Q: The target is ADP-ribosylation factor, a small GTPase, with this sequence: MGLIVSRILALVQSKKPCRILMVGLDAAGKTTILYQLKLGQVVSTIPTLGFNVETVEYKNISFTVWDVGGQERLRPLWRHYYSNTSALIYVVDSNDPERLVEAREELHLVLENDEIQNCPLLVIANKTDLPMAVSVEELTDKMGLRHLNRPWCVQPTCAIKSQGLYEGLDWLAAKLC

The starting design is a 67-residue minibinder: DSMRVAEKYFTPEQLEELRRAARRMNDILRRLDEAEGDEELEARLEEQLEEAFVRVMDLVDAGLYGQ

In silico complex, binder last:
């Protein structure tokens, strides 16, 4: 507990803006994780635009979820947020192995952008408490993570119990300090 | 609930600018659907879409992050 808090405080003490972009397939649990951070009030600001931005701010740190819904012409425009992005969180439903290929394809399309090639990647393997959840090792293999040329970590979490979430954030904060 | 956290972070002027930028972006999306097959028009509209999207996101950032 004290070590985890100390690393988050070091990010705040740096006073550098720190934007953390959270992506993942629908229903993977991105919004639930955002609420579980308990760092502030979640702000949902653009219901009329065909996509949604939800964010939590804590001093110089922001966690932002982008959900473009069915507006596929908008997906390539995510690149405009990559130049201001310090780290990437990818949320995957470990209990839905049938969609792991789709999740891998989405993740690697995002990672192909030069603007974030040096961003550390935290993969949150969510819903690990459910009976069909794949192991961290299987998920690491199926998401194609072992050959990435960036810092990465797979963190199992149970969003209902907030288990594992702060350990993943601690790893990420260490990479940003 | 639907009173919107947005009113908490944006002035009425900022909200009107955001709505105007969003309407322009949605209009460009509609025109792109209508222009399918016209490569020159599609390229022009895609450039306009990108500009409108950046404007929307700048307005959102200004409200959420305090500029």

How does it sit on the target?

A: Its three helices cover a largely hydrophobic surface. Helix 1 lies by the target's Gln41 and Val43, and helix 2 runs from target Leu49 and Phe51 to Arg73. Helix 3 rests on target Phe51, Leu77, His80 and Tyr81, then reaches the strands carrying Arg19, Thr55 and Glu57. Every structure and outcome here comes from computer prediction, with nothing measured in a laboratory.

Q: Each step mutates the incumbent, the best design so far, and is compared with it. What does L64I do?

A: Predicted binding stays about the same, so the starting design remains. Near the end of helix 3, Leu64 touches target Val43 and Thr55. Isoleucine, equally large and nonpolar, keeps Val43 and trades Thr55 for Glu57.

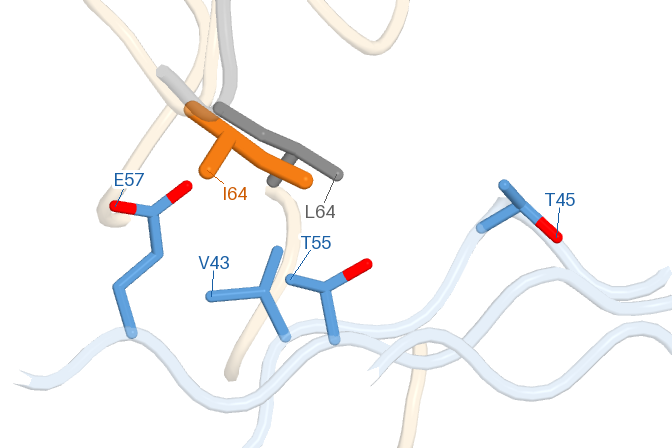
L64I beside target Val43, Thr55 and Glu57, with the old side chain gray, the new one orange and target residues blue. Each close-up shows one of several predicted models, with close polar atoms joined by dashes; a bond that most other predictions lack is treated as absent in the text.

Q: What about S2Y, in helix 1?

A: It makes no appreciable difference to predicted binding and is not kept. Ser2 has no steady partner, whereas tyrosine reaches target Ser44 and Pro47. Meanwhile binder Tyr65 loses target Glu57, which may offset that gain.

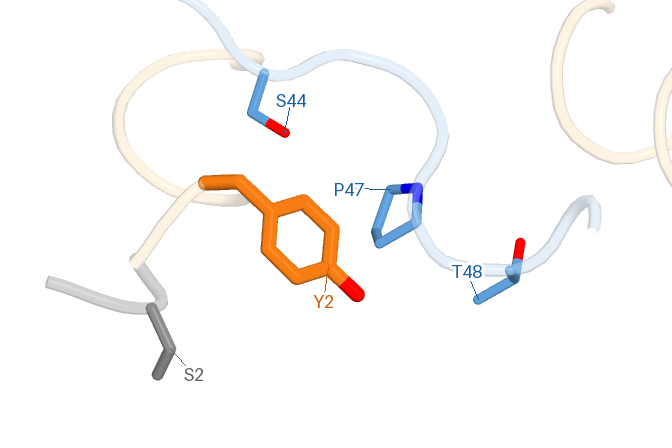
S2Y near target Ser44 and Pro47, with the old binder laid onto the new pose.

Q: And F53L, in helix 3?

A: It is predicted to weaken binding. Phe53 nestles among target Phe51, Leu77 and Tyr81, and with leucine the binder has no reliable placement. A smaller, nonaromatic side chain probably fills this hydrophobic patch less well.

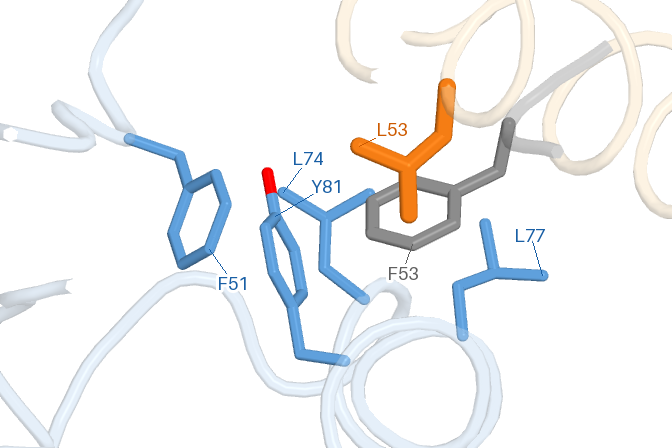
F53L among target Phe51, Leu77 and Tyr81.

Q: What happens with V5T, L29D and E50Q together?

A: The trio is predicted to weaken binding, and leaves the pose uncertain. In the incumbent, Val5 touches target Val43, Leu29 lies along target Arg73, and Glu50 forms a salt bridge with target Arg79. Two nonpolar side chains turn polar and that bridging charge disappears, so the cause cannot be singled out.

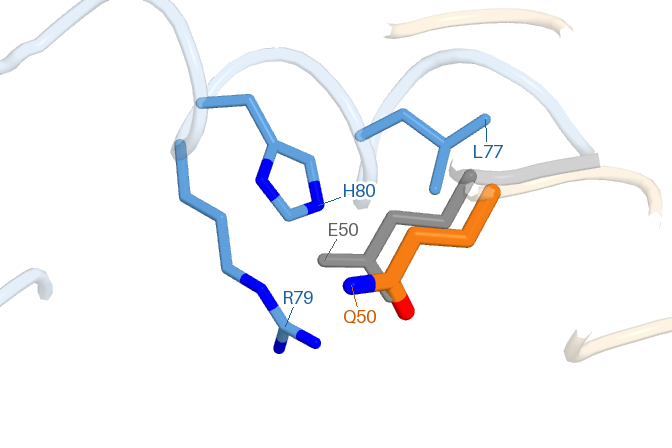
E50Q beside target Leu77, Arg79 and His80.

Q: What does Y65I do, in the binder's tail?

A: Predicted binding holds level, and the incumbent stays. Tyr65 leans on target Arg19 and Glu57, while isoleucine only grazes Glu57. The ring's contacts seem to add little.

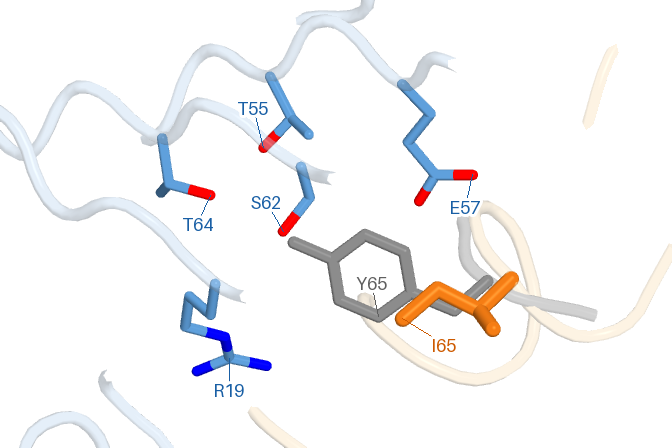
Y65I near target Arg19 and Glu57.

Q: How does F53Q fare?

A: Weaker binding is predicted, with no dependable pose. Glutamine offers a polar amide where Phe53 meets target Phe51, Leu77 and Tyr81. Since leucine also loses here, the ring's size and shape probably matter as well as its hydrophobicity.

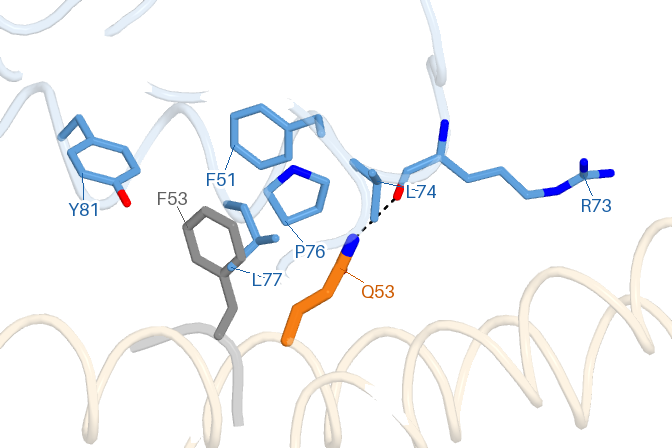
F53Q among target Phe51, Leu77 and Tyr81.

Q: And L64V?

A: Predicted binding is essentially unchanged, so leucine stays. The shorter valine gives up target Val43 and Thr55 and touches Glu57 instead. In this design, the position appears to tolerate different branched side chains.

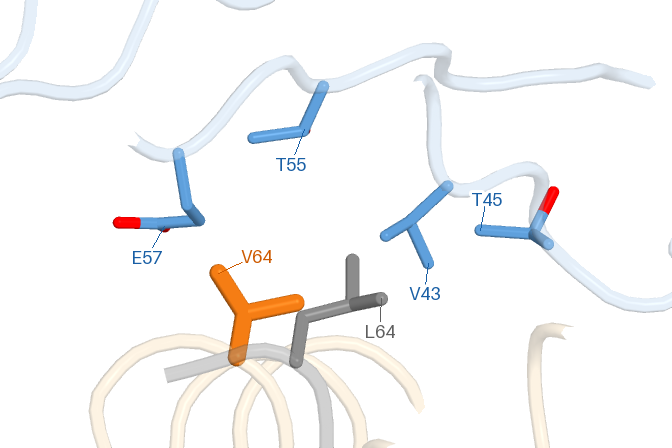
L64V near target Val43, Thr55 and Glu57.

Q: What comes of N26H, L49F and V56I?

A: Together they are predicted to weaken binding. Binder Leu49 sits against target Leu74 and Leu77, while Asn26 and Val56 just brush the target around its own Leu49. All three replacements are bulkier, so crowding is plausible, but the variant's position is too uncertain to show it.

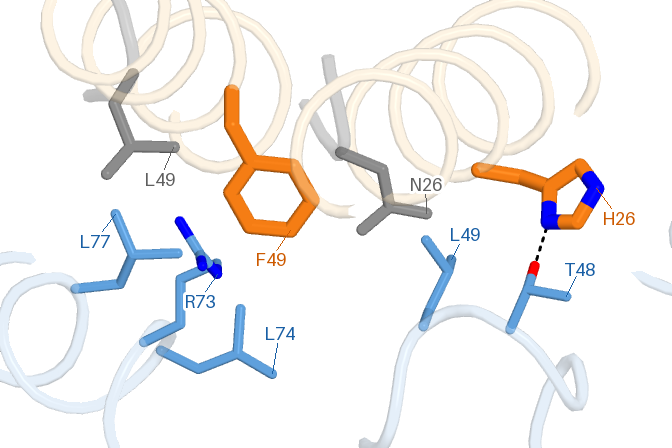
L49F and N26H near target Thr48, Leu49, Leu74 and Leu77.

Q: What about L32R, in helix 2?

A: This mutation is predicted to weaken binding. Leu32 rests against target Arg73, and with arginine no trustworthy pose emerges. Replacing a nonpolar neighbor with a second positive charge probably causes repulsion.

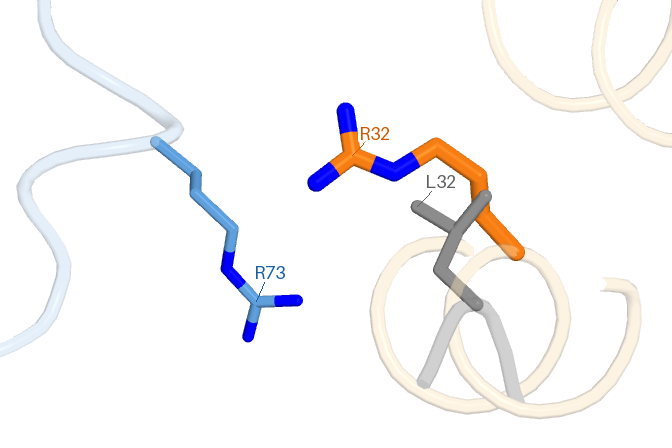
L32R beside target Arg73.

Q: And R4M, L29R and V60E in combination?

A: The prediction is weaker binding, without a settled pose. Arg4 has no steady partner, Val60 skims target Thr45, and Leu29 lies on target Arg73. A positive charge at position 29 could repel Arg73, though the other mutations may contribute.

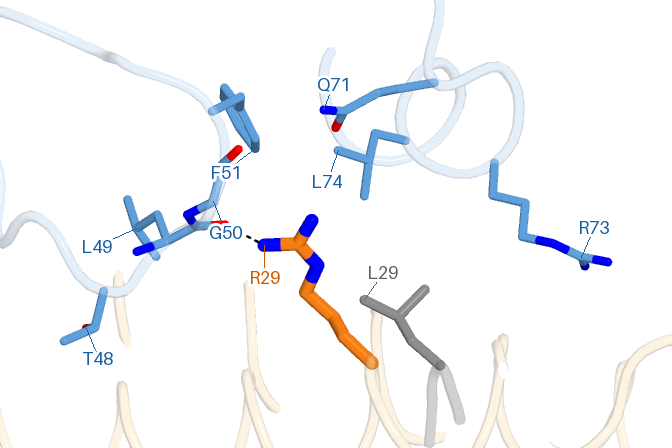
L29R near target Leu49, Arg73 and Leu74.

Q: What does D61E do, in helix 3?

A: It is predicted to strengthen binding, and this design becomes the incumbent. Asp61 forms a salt bridge with target Arg19. Glutamate keeps that bridge and also touches target Tyr81, so its extra methylene seems to add reach while preserving the charge.

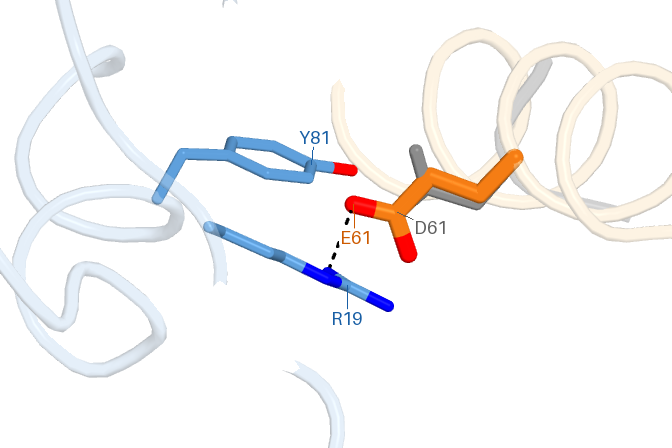
D61E with target Arg19 and Tyr81.

Q: What if S2Y, L64I and Y65I are added to that?

A: The set is predicted to weaken binding and is dropped. In this incumbent, Ser2 touches target Pro47, Leu64 meets target Val43 and Thr55, and Tyr65 meets target Arg19, Glu57 and Ser62. The variant cannot be placed reliably, so contacts do not explain why mutations that are separately neutral in the starting design lose together here.

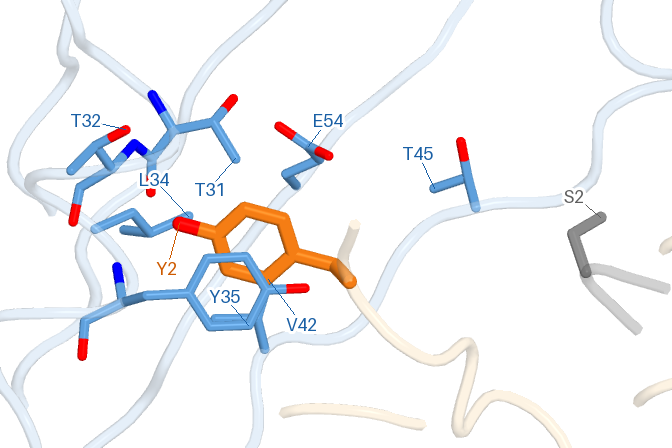
S2Y with target Thr31, Tyr35 and Thr45, the variant laid onto the earlier design's pose.

Q: And S2Y, V60T and Y65I?

A: This combination is predicted to strengthen binding, and all three are carried forward. Tyr2 adds target Ile46 to serine's contact with Pro47, while Thr60 and Ile65 lose their predecessors' steady contacts. Elsewhere, binder Leu32 gains a backbone hydrogen bond to target Arg73, binder Met57 trades target Phe51 for His80, and binder Leu49 leaves target Leu74. The interface seems to resettle, and this step alone cannot divide the credit.

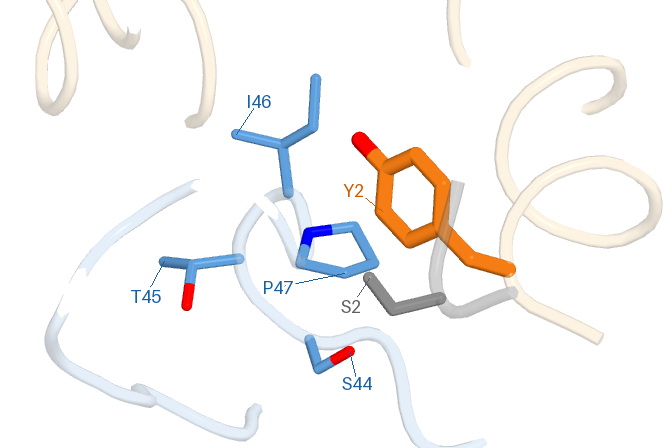
S2Y beside target Ile46 and Pro47.

Q: What is the effect of E50S, in helix 3?

A: It is predicted to weaken binding sharply, and the pose becomes unreliable. Glu50 lies against target Leu77 and His80, hydrogen-bonds to His80 and forms the salt bridge with Arg79. Serine is short and uncharged, so it probably cannot replace these interactions.

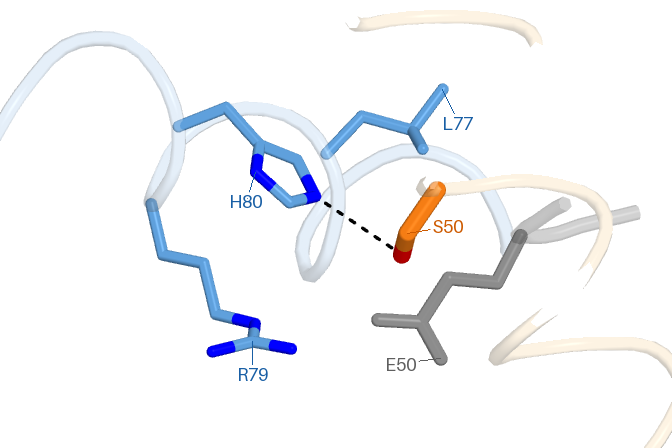
E50S beside target Leu77, Arg79 and His80.

Q: How do N26V, L29A and D33R fare?

A: Much weaker binding is predicted. Valine loses Asn26's hydrogen bond to the backbone of target Thr48 and touches Pro47 instead. Leu29's contact and Asp33's salt bridge with target Arg73 both vanish, and their replacements only brush target Leu49. Binder Tyr9 also leaves target Val43, suggesting a wider shift that cannot be pinned on one mutation.

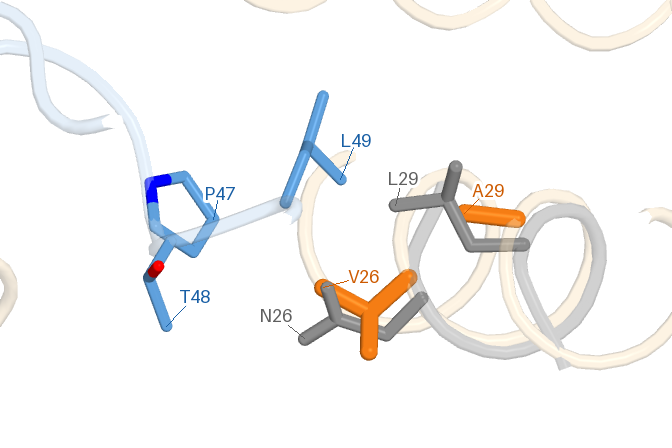
N26V and L29A near target Pro47, Thr48 and Leu49, with the old binder laid onto the new pose.

Q: What does L64I do in this incumbent?

A: Here it is predicted to strengthen binding, and it is kept. Isoleucine touches target Val43 and Thr55 just as leucine does, but binder Ile65 now meets target Thr55 and Ser62, and Gly66 gains a backbone hydrogen bond to target Glu57. The tail appears better seated.

This design differs from the losing S2Y, L64I and Y65I variant only by V60T. Thr60 therefore seems to matter in this setting, although its contacts do not show why.

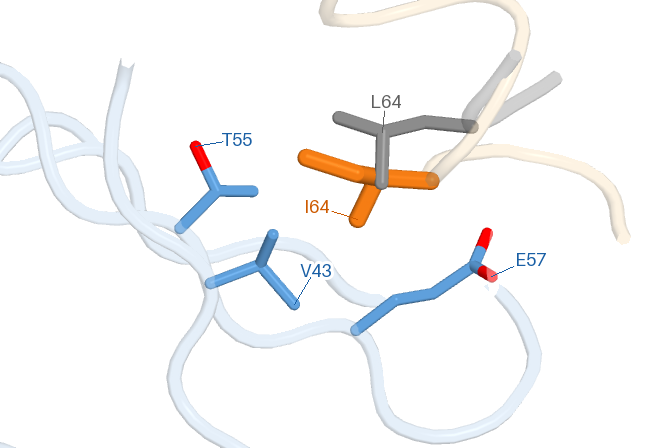
L64I beside target Val43, Thr55 and Glu57.

Q: And L29Y?

A: Tyrosine is predicted to weaken binding greatly. Leu29 lies along target Arg73, whereas the ring meets target Leu49 and Leu74. Other contacts rearrange, with binder Leu18 leaving target Ile46 and Ala22 leaving target Leu49. The larger side chain may push helix 2 out of place.

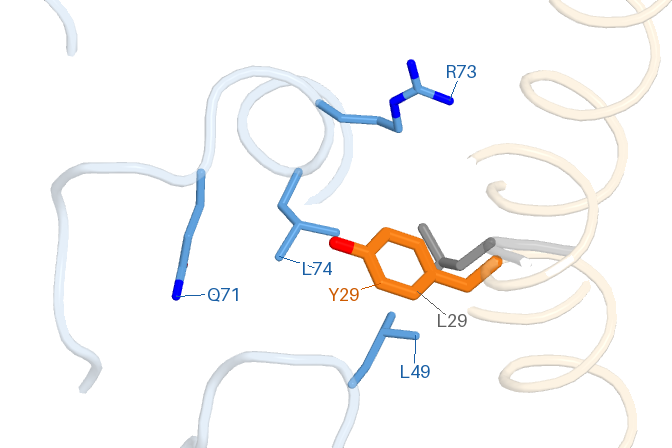
L29Y among target Leu49, Arg73 and Leu74.

Q: What about Y2N?

A: A large loss of binding is predicted. Tyr2 spreads over target Thr45, Ile46 and Pro47, but asparagine only grazes Ser44. Binder Asn26 gains a hydrogen bond to the backbone of target Gly50, while Gly66 loses its bond to target Glu57. This design seems to rely on the broad ring, even though adding it to the starting design changes little.

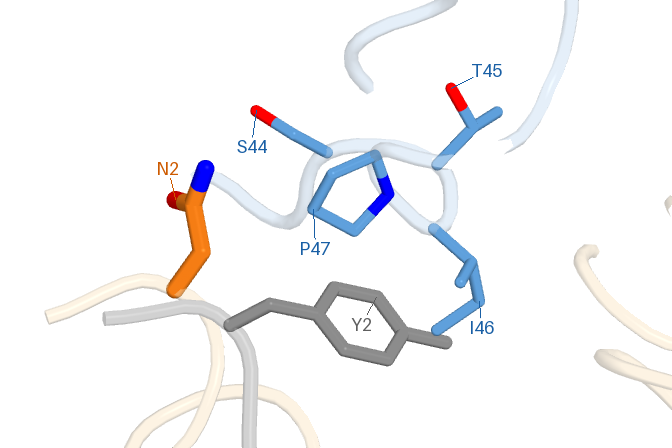
Y2N beside target Ser44, Thr45, Ile46 and Pro47.

Q: Which design is best overall?

A: The one carrying S2Y, V60T, D61E, L64I and Y65I. It has a confidently modelled interface and is predicted to bind far more strongly than the start.

Its sequence is: DYMRVAEKYFTPEQLEELRRAARRMNDILRRLDEAEGDEELEARLEEQLEEAFVRVMDLTEAGIIGQ

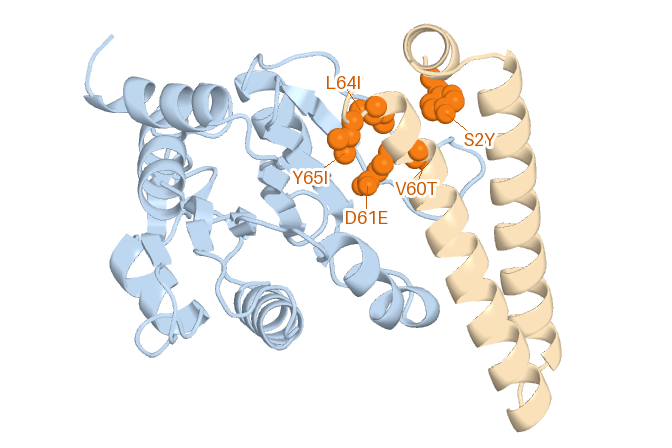
The final complex, with the target pale blue, the binder pale orange and side chains that differ from the start as orange spheres.

Q: What does this target want from a binder?

A: The predictions favor an aromatic Phe53 against target Phe51, Leu77 and Tyr81, with acidic side chains around it: Glu50 for target Arg79 and His80, and the longer glutamate at 61 for target Arg19. Beside target Arg73 they favor Leu29 and Leu32, and they retain the Asp33 salt bridge, though it is never tested alone. At the binder's ends, they favor Tyr2 over the target's Thr45 to Pro47 loop and Ile64 on its Val43 and Thr55, in company with Thr60 and Ile65.

They argue against smaller or polar replacements for Phe53, a short neutral residue at 50, tyrosine at 29, positive charge beside target Arg73, and asparagine in place of Tyr2. Mutations at the ends are best judged in combination, because their predicted effects depend on the rest of the binder.